Engineer: The target is the SelB C-terminal domain-containing protein from Burkholderiales.

Target sequence: ARARARGEPEERVRQVLRKLLRRGEVAQVVKDLFYHRERVAELVALAIDLAARPEGLNAAAFRDATGLGRKRAIQILEFFDRTGLTRRLRDTHVLRNDSAYLGAGQAVS

Starting minibinder sequence: GESEEERERRRKELREEIIELWWLSLGVQQKLSEAAEKASGEVAEEIKIIARLLRRIFKRKLQELLDKYRAV

A model of the two together, with the target as the first chain:
């Protein structure tokens, strides 16, 4: 039988990635997409620059600025939404502006 | 006022602060999630409450920095 659980290259890669996640050296955007901090920082810088423009941050603009495919660009923008960098508004992603209100979607009692 | 070079330096500094704070929030949330999975019962629920409170604090601070960035 194959020794898949005892050090197959795929499992060793997963173990390394889990260790890097715990050490805070990579971020997991989706199941099989990990970026090192420096790459994520580049993507974040582009996103906040685009979001500050009148046209706003949308998938097409982000794709054009990054050179990524459309699916990958959307995955990254959704990651930014879920992690608190941006908020989805129709077809755009805005810098978060929930400054005065704490109660939407949370338990307060 | 402020020269364009001073403005660009301030923009760069804010960008670094935003990225650093956001990255810290990711790490904190990751560790709290791991801790909640290992815990049981009331301890796990207490960790989740702490995670929600910290997420709110990070969100507010990030918004303050993002507002400053947009104003540069």
């Amino acid at each position: 039988a194959r020794a898949r659980a005892r050090g197959e290259p795929e499992e060793r890669v997963r173990q390394v990635l889990r260790k890097l996640l715990r050490r805070g050296e990579v971020a997991q955007v989706v199941k099989d997409l990990f970026y090192h901090r420096e790459r994520v920082a580049e993507l974040v810088a582009l996103a906040i620059d685009l979001a500050a423009r009148p046209e706003g941050l949308n998938a097409a603009a982000f794709r054009d600025a990054t050179g990524l495919g459309r699916k990958r660009a959307i995955q990254i923008l959704e990651f930014f939404d879920r992690t608190g960098l941006t908020r989805r508004l129709r077809d755009t992603h805005v810098l978060r502006n929930d400054s005065a209100y704490l109660g939407a979607g949370q338990a307060v009692s | 006022g402020e020269s364009e070079e001073e403005r660009e330096r301030r923009r760069k500094e804010l960008r670094e602060e935003i990225i650093e704070l956001w990255w810290l929030s990711l790490g904190v949330q990751q560790k709290l999630s791991e801790a909640a999975e290992k815990a049981s019962g009331e301890v796990a629920e207490e960790i989740k409450i702490i995670a929600r409170l910290l997420r709110r604090i990070f969100k507010r601070k990030l918004q303050e920095l993002l507002d400053k960035y947009r104003a540069v």

Analyst: Every structure and outcome here comes from computation, with no experimental confirmation.

Engineer: What happens with Trp22 to Phe, in the binder's first helix?

Analyst: The variant ranks far higher and becomes the parent sequence. Tryptophan sits among the target's Val40, Val44, Phe79, Phe80, Thr83 and Leu85, hydrogen bonding to Thr83. Phenylalanine gives up that bonding but reaches the same residues, and binder Trp23 picks up the target's His36. The smaller, nonpolar ring probably fits this largely hydrophobic pocket more comfortably.

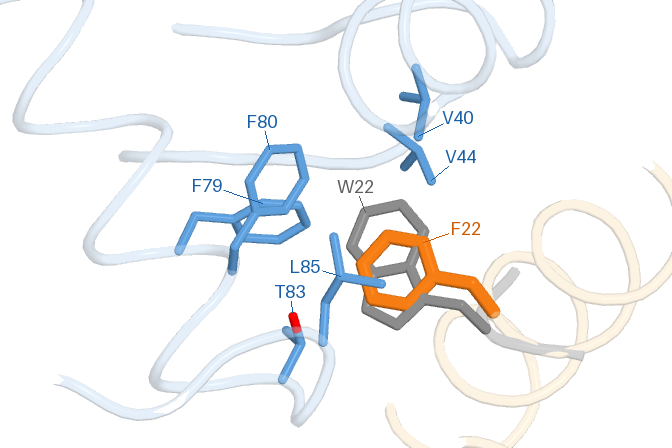
Trp22 to Phe among the target's Val40, Val44, Phe79, Phe80, Thr83 and Leu85, with the old side chain gray, the new one orange and target residues blue. In every panel, a dashed line is a polar contact in that particular model; the text follows the consensus of the predictions, so the two can differ.

Engineer: And Arg70 to Lys, near the end of the second helix?

Analyst: It ranks about the same, so the parent sequence stays. Both long, positively charged side chains rest against the target's Leu95, which suggests that this contact doesn't need arginine's particular tip.

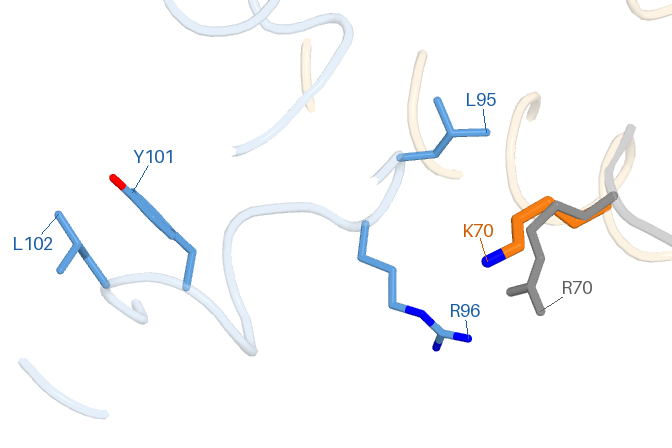
Arg70 to Lys near the target's Leu95, Arg96, Tyr101 and Leu102.

Engineer: What about Gly27 to Val, in the first helix, together with Arg70 to Thr?

Analyst: The modelled interface improves, and both replacements are carried forward. Glycine has no lasting contact, whereas valine reaches the target's Leu20. Threonine trades arginine's contact with target Leu95 for packing and a hydrogen bond at Asn97. Nearby, binder Gln30 and Lys59 gain hydrogen bonds to the target's backbone while Lys31 loses one. Either replacement, or both, could account for the gain.

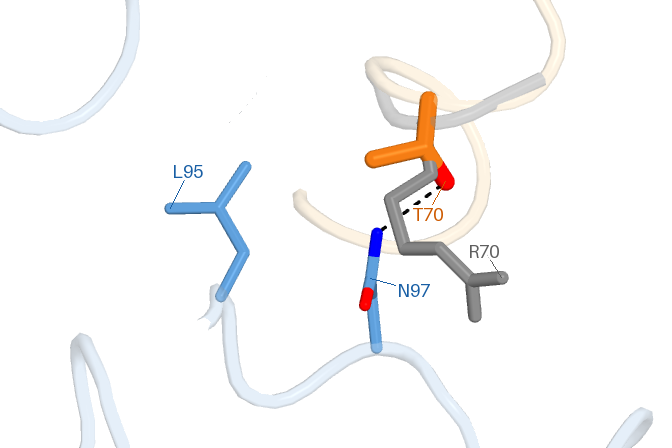
Arg70 to Thr near the target's Leu95 and Asn97, with the old binder overlaid on the new pose.

Engineer: How does Phe22 to Tyr fare alongside Leu66 to Thr, in the second helix?

Analyst: The ranking is essentially unchanged, and neither is kept. Tyrosine holds most of the pocket and hydrogen bonds to the target's Thr83, but loses Phe79. Threonine gives up leucine's packing on target Leu85 and Arg96, staying against Leu95 and bonding to its backbone. New hydrogen bonds may offset lost packing, though the individual effects can't be separated.

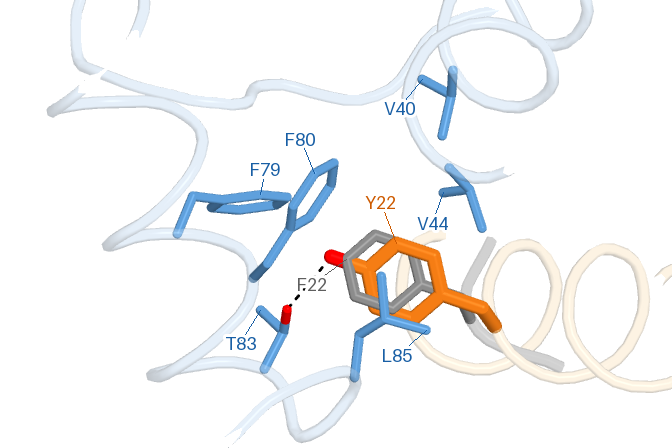
Phe22 to Tyr among the target's Val40, Val44, Phe79, Phe80, Thr83 and Leu85.

Engineer: What does Gln63 to Tyr do in the second helix?

Analyst: It ranks level with the parent sequence, which stays. Glutamine only grazes the target's Arg96 and Ser99, while tyrosine lies against Gly84, Arg96 and Tyr101. However, binder Lys59 loses its hold on target Arg82 and Thr83, so the ring may be trading one set of contacts for another.

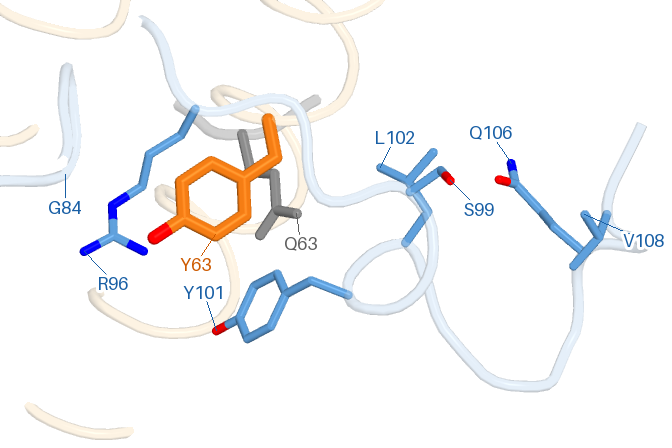
Gln63 to Tyr near the target's Gly84, Arg96, Ser99 and Tyr101.

Engineer: And Phe22 to Asp?

Analyst: This is predicted to weaken binding sharply, so phenylalanine stays. Aspartate touches and hydrogen bonds to the target's Thr83, but leaves Val40, Val44, Phe79, Phe80 and Leu85 without their partner. A short, charged side chain probably costs twice here: it leaves the pocket unfilled and brings a charge into nonpolar surroundings.

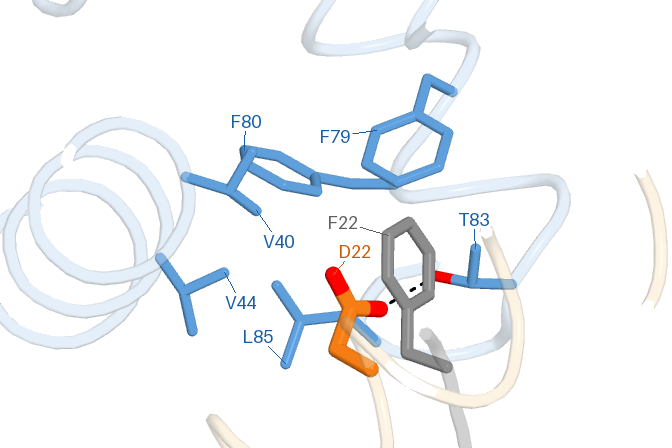
Phe22 to Asp among the target's Val40, Val44, Phe79, Phe80, Thr83 and Leu85.

Engineer: What about Glu20 to Gln, in the first helix?

Analyst: The modelled interface is about as good as before, and the replacement isn't adopted. Either side chain just brushes the target's Arg37. With so slight a contact in this pose, the negative charge seems to contribute little.

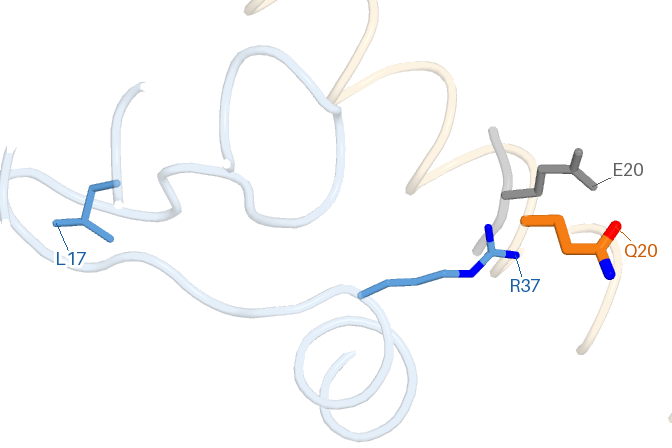
Glu20 to Gln near the target's Leu17 and Arg37.

Engineer: Take Leu26 to Trp with Lys31 to Leu, both in the first helix.

Analyst: That variant ranks far worse and is dropped. Tryptophan keeps leucine's contacts with the target's Ala27 and Phe79 and adds Gln28 and Thr83, but binder Gln30 loses its hydrogen bond to the Gln28 backbone. Lys31 lies against target Leu20 and forms a salt bridge with Glu25, and leucine does neither. Crowding at 26, the lost charge pair at 31, or both could be responsible.

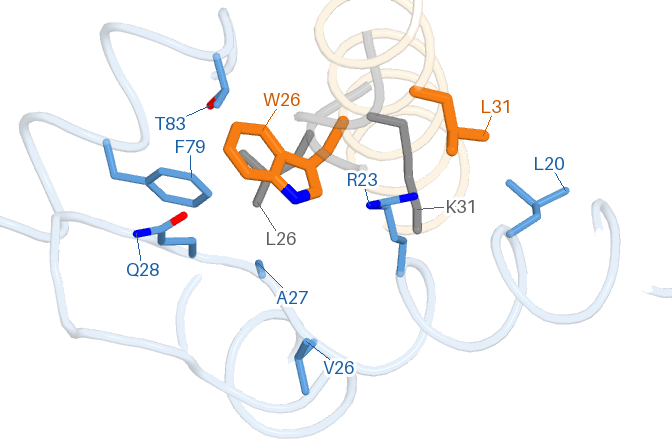
Leu26 to Trp and Lys31 to Leu near the target's Leu20, Ala27, Gln28, Phe79 and Thr83.

Engineer: How about Val27 to Tyr with Leu62 to Ala, in the second helix?

Analyst: The modelled interface deteriorates greatly, so neither is retained. Tyrosine meets the target's Gly24 in place of Leu20, and alanine loses leucine's contact with target Gly84. The whole binder shifts, and its Trp23, Leu26 and Gln30 each lose a contact. This pair alone can't show which replacement moves it.

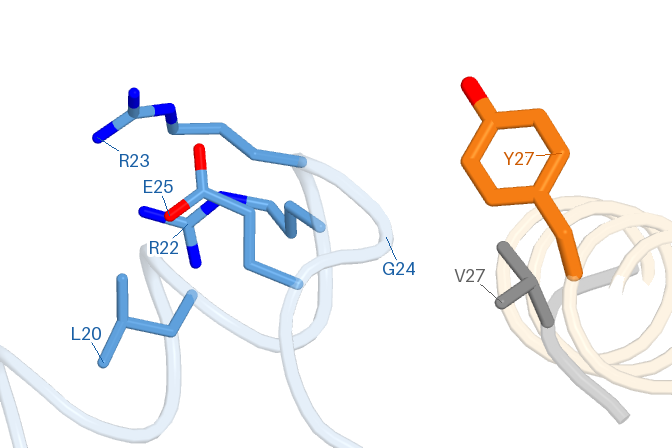
Val27 to Tyr near the target's Leu20, Arg22, Arg23, Gly24 and Glu25.

Engineer: And Val27 to Tyr by itself?

Analyst: It ranks lower, though less severely than the pair, and valine stays. The ring leaves the target's Leu20 for Leu21 and Gly24, and may be too bulky for this spot. The milder loss suggests that shortening binder Leu62 adds to the damage in the paired variant.

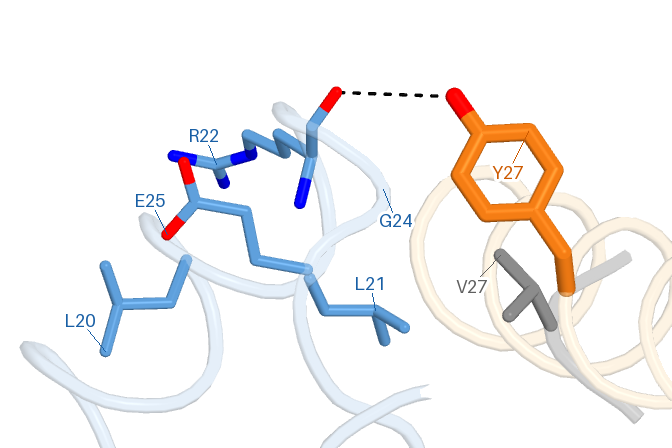
Val27 to Tyr near the target's Leu20, Leu21 and Gly24.

Engineer: What happens with Trp23 to Tyr, in the first helix?

Analyst: Binding is predicted to weaken, and the parent sequence stands. Tryptophan spreads across the target's Leu21, Glu25, Val26, Ala27, His36, Arg37 and Val40. Tyrosine keeps only Ala27, Arg37 and Val40, while adding a hydrogen bond to the Gly24 backbone. That bond apparently can't make up for the broad coverage of the larger ring system.

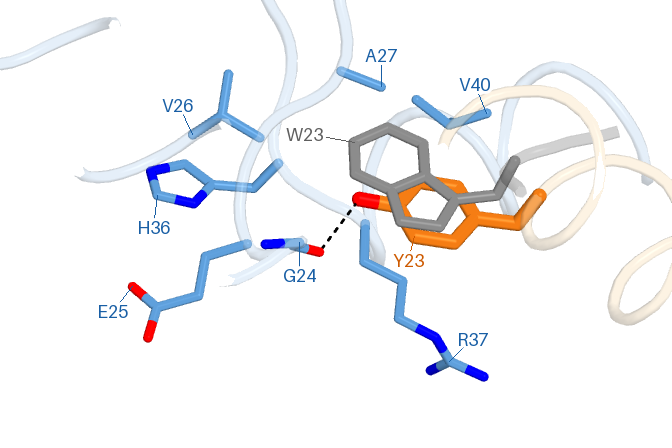
Trp23 to Tyr near the target's Gly24, Val26, Ala27, His36, Arg37 and Val40.

Engineer: And Leu26 to Phe?

Analyst: The variant ranks far lower and is set aside. Phenylalanine keeps the target's Ala27 and Phe79 and adds Thr83. Meanwhile binder Lys59 loses Thr83 and its hydrogen bond to the Arg82 backbone, ending up near the like-charged Arg96. Both variants with an aromatic ring at 26 fare badly, which suggests the space suits leucine's smaller, more flexible shape.

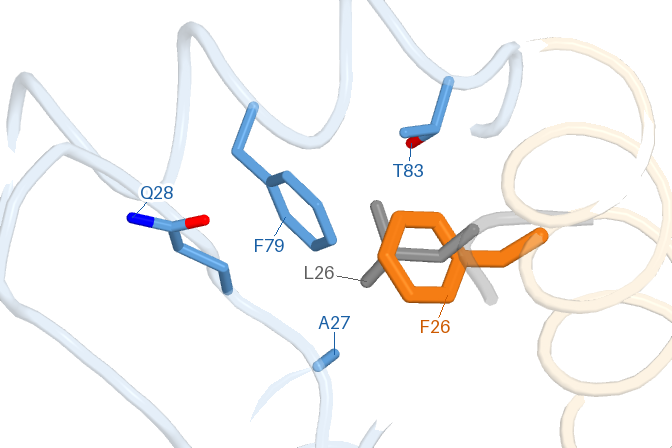
Leu26 to Phe near the target's Ala27, Gln28, Phe79 and Thr83.

Engineer: What does Asp67 to Ser do, in the second helix?

Analyst: It ranks better and becomes the parent sequence. Both side chains lie against the target's Asn97, and binder Tyr69 loses its contact with target Leu95, so the contacts don't explain the gain. Removing a negative charge near the target's Asp98 might help, but that is conjecture.

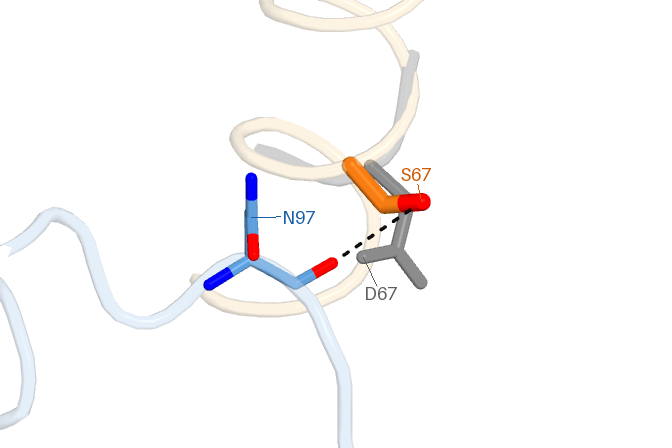
Asp67 to Ser beside the target's Asn97, with the old binder overlaid on the new pose.

Engineer: What about Arg15 to Lys, in the first helix?

Analyst: This is predicted to strengthen binding, and it is carried forward. Lysine preserves arginine's salt bridge with the target's Asp49 and its packing on Ala45, and also reaches Ile48. The slimmer side chain may settle better along this target helix while still delivering a positive charge.

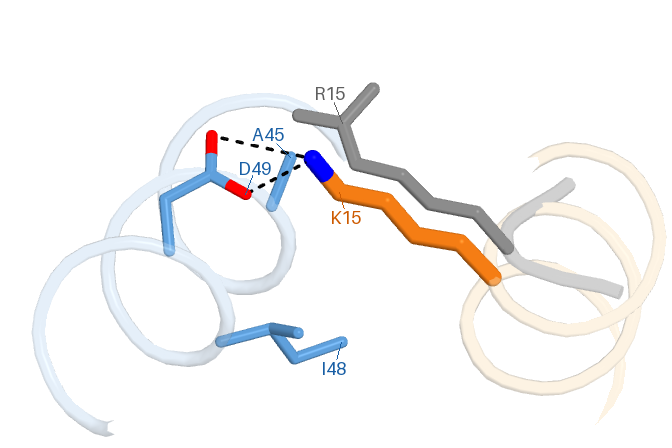
Arg15 to Lys beside the target's Ala45, Ile48 and Asp49.

Engineer: And Gln30 to Asn, further along that binder helix?

Analyst: The ranking holds about steady, so glutamine stays. Either amide sits against the target's Ala27 and Gln28 and hydrogen bonds to the Gln28 backbone. The shorter side chain seems able to do the same job.

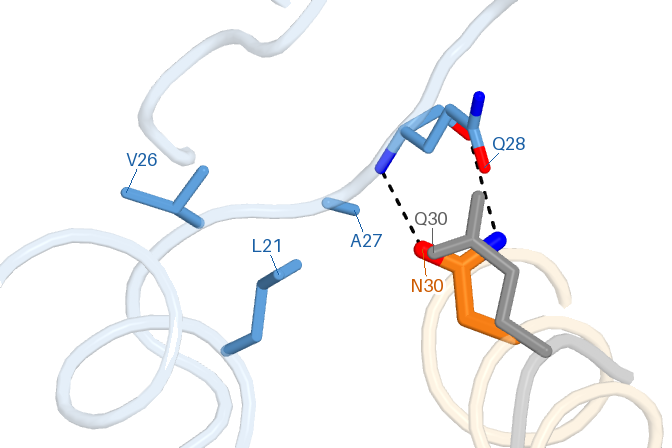
Gln30 to Asn near the target's Leu21, Val26, Ala27 and Gln28.

Engineer: How does Gln63 to Asn fare?

Analyst: Predicted binding is much the same, and the parent sequence remains. Glutamine now rests on the target's Asn97 and Asp98. Asparagine instead bonds to the backbone of Arg96 and Asp98 and touches Tyr101. As with tyrosine, different contacts bring no advantage, suggesting that this target loop accommodates several arrangements.

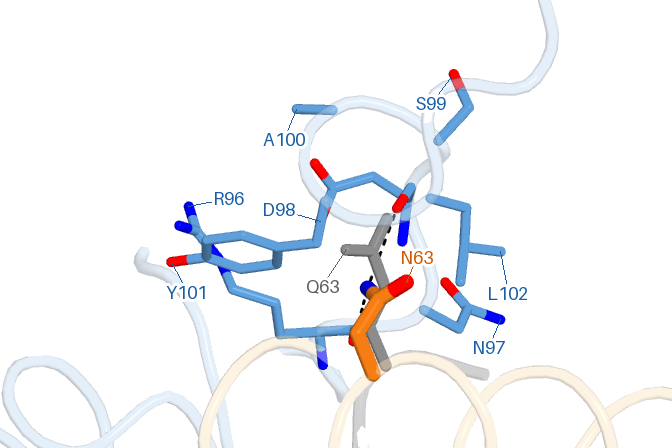
Gln63 to Asn near the target's Arg96, Asn97, Asp98 and Tyr101.

Engineer: And Trp23 to Ala combined with Gln63 to Asn?

Analyst: The modelled interface deteriorates sharply, and the pair is discarded. Alanine touches only the target's Ala41, abandoning tryptophan's patch around Val26, His36, Arg37 and Val40. Asparagine now merely skims target Gly84, Arg96 and Asp98. Since Gln63 to Asn makes little difference alone, the missing tryptophan is the likely cause.

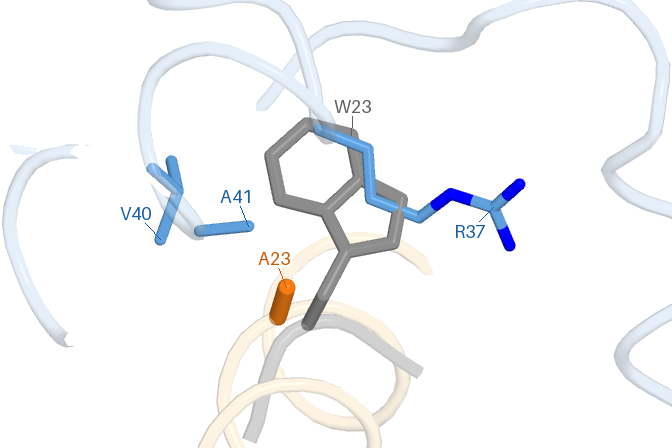
Trp23 to Ala near the target's Arg37, Val40 and Ala41, with the old binder overlaid on the new pose.

Engineer: Which design comes out best overall?

Analyst: The one carrying Arg15 to Lys, Trp22 to Phe, Gly27 to Val, Asp67 to Ser and Arg70 to Thr. It ranks far higher than the start, and its interface is predicted with confidence.

Final sequence: GESEEERERRRKELKEEIIELFWLSLVVQQKLSEAAEKASGEVAEEIKIIARLLRRIFKRKLQELLSKYTAV

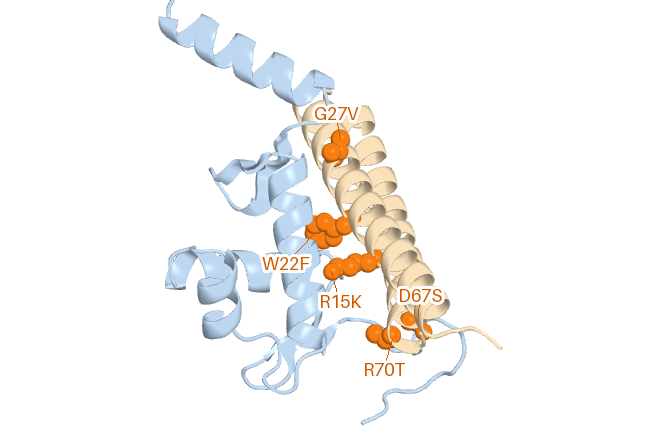
The whole final complex, with the target pale blue, the binder pale orange and side chains that differ from the start as orange spheres.

Engineer: So what does this target want from a binder?

Analyst: The predictions favor a hydrophobic core on the binder's first helix, with each side chain sized to its site. That means phenylalanine at 22 in the pocket lined by the target's Val40, Val44, Phe79, Phe80 and Leu85, tryptophan at 23 across Val26, His36 and Arg37, and leucine at 26 against Ala27 and Phe79. Around that core they favor lysine at 15 for the target's Asp49, and accept either amide at 30 for the Gln28 backbone.

On the second helix, the favored design has Leu62 against the target's Gly84, Leu66 against Leu85 and Leu95, and small polar residues at 67 and 70 beside Asn97. Threonine at 70 is supported only jointly with valine at 27, which has no lasting contact in the final model. Binder positions 20 and 63 tolerate the replacements tried.

The predictions argue against aspartate at 22, a smaller side chain at 23, aromatic rings at 26 or 27, and probably shortening Leu62. Extra contacts or hydrogen bonds often bring no gain in these models, where the fit of the core appears to matter most.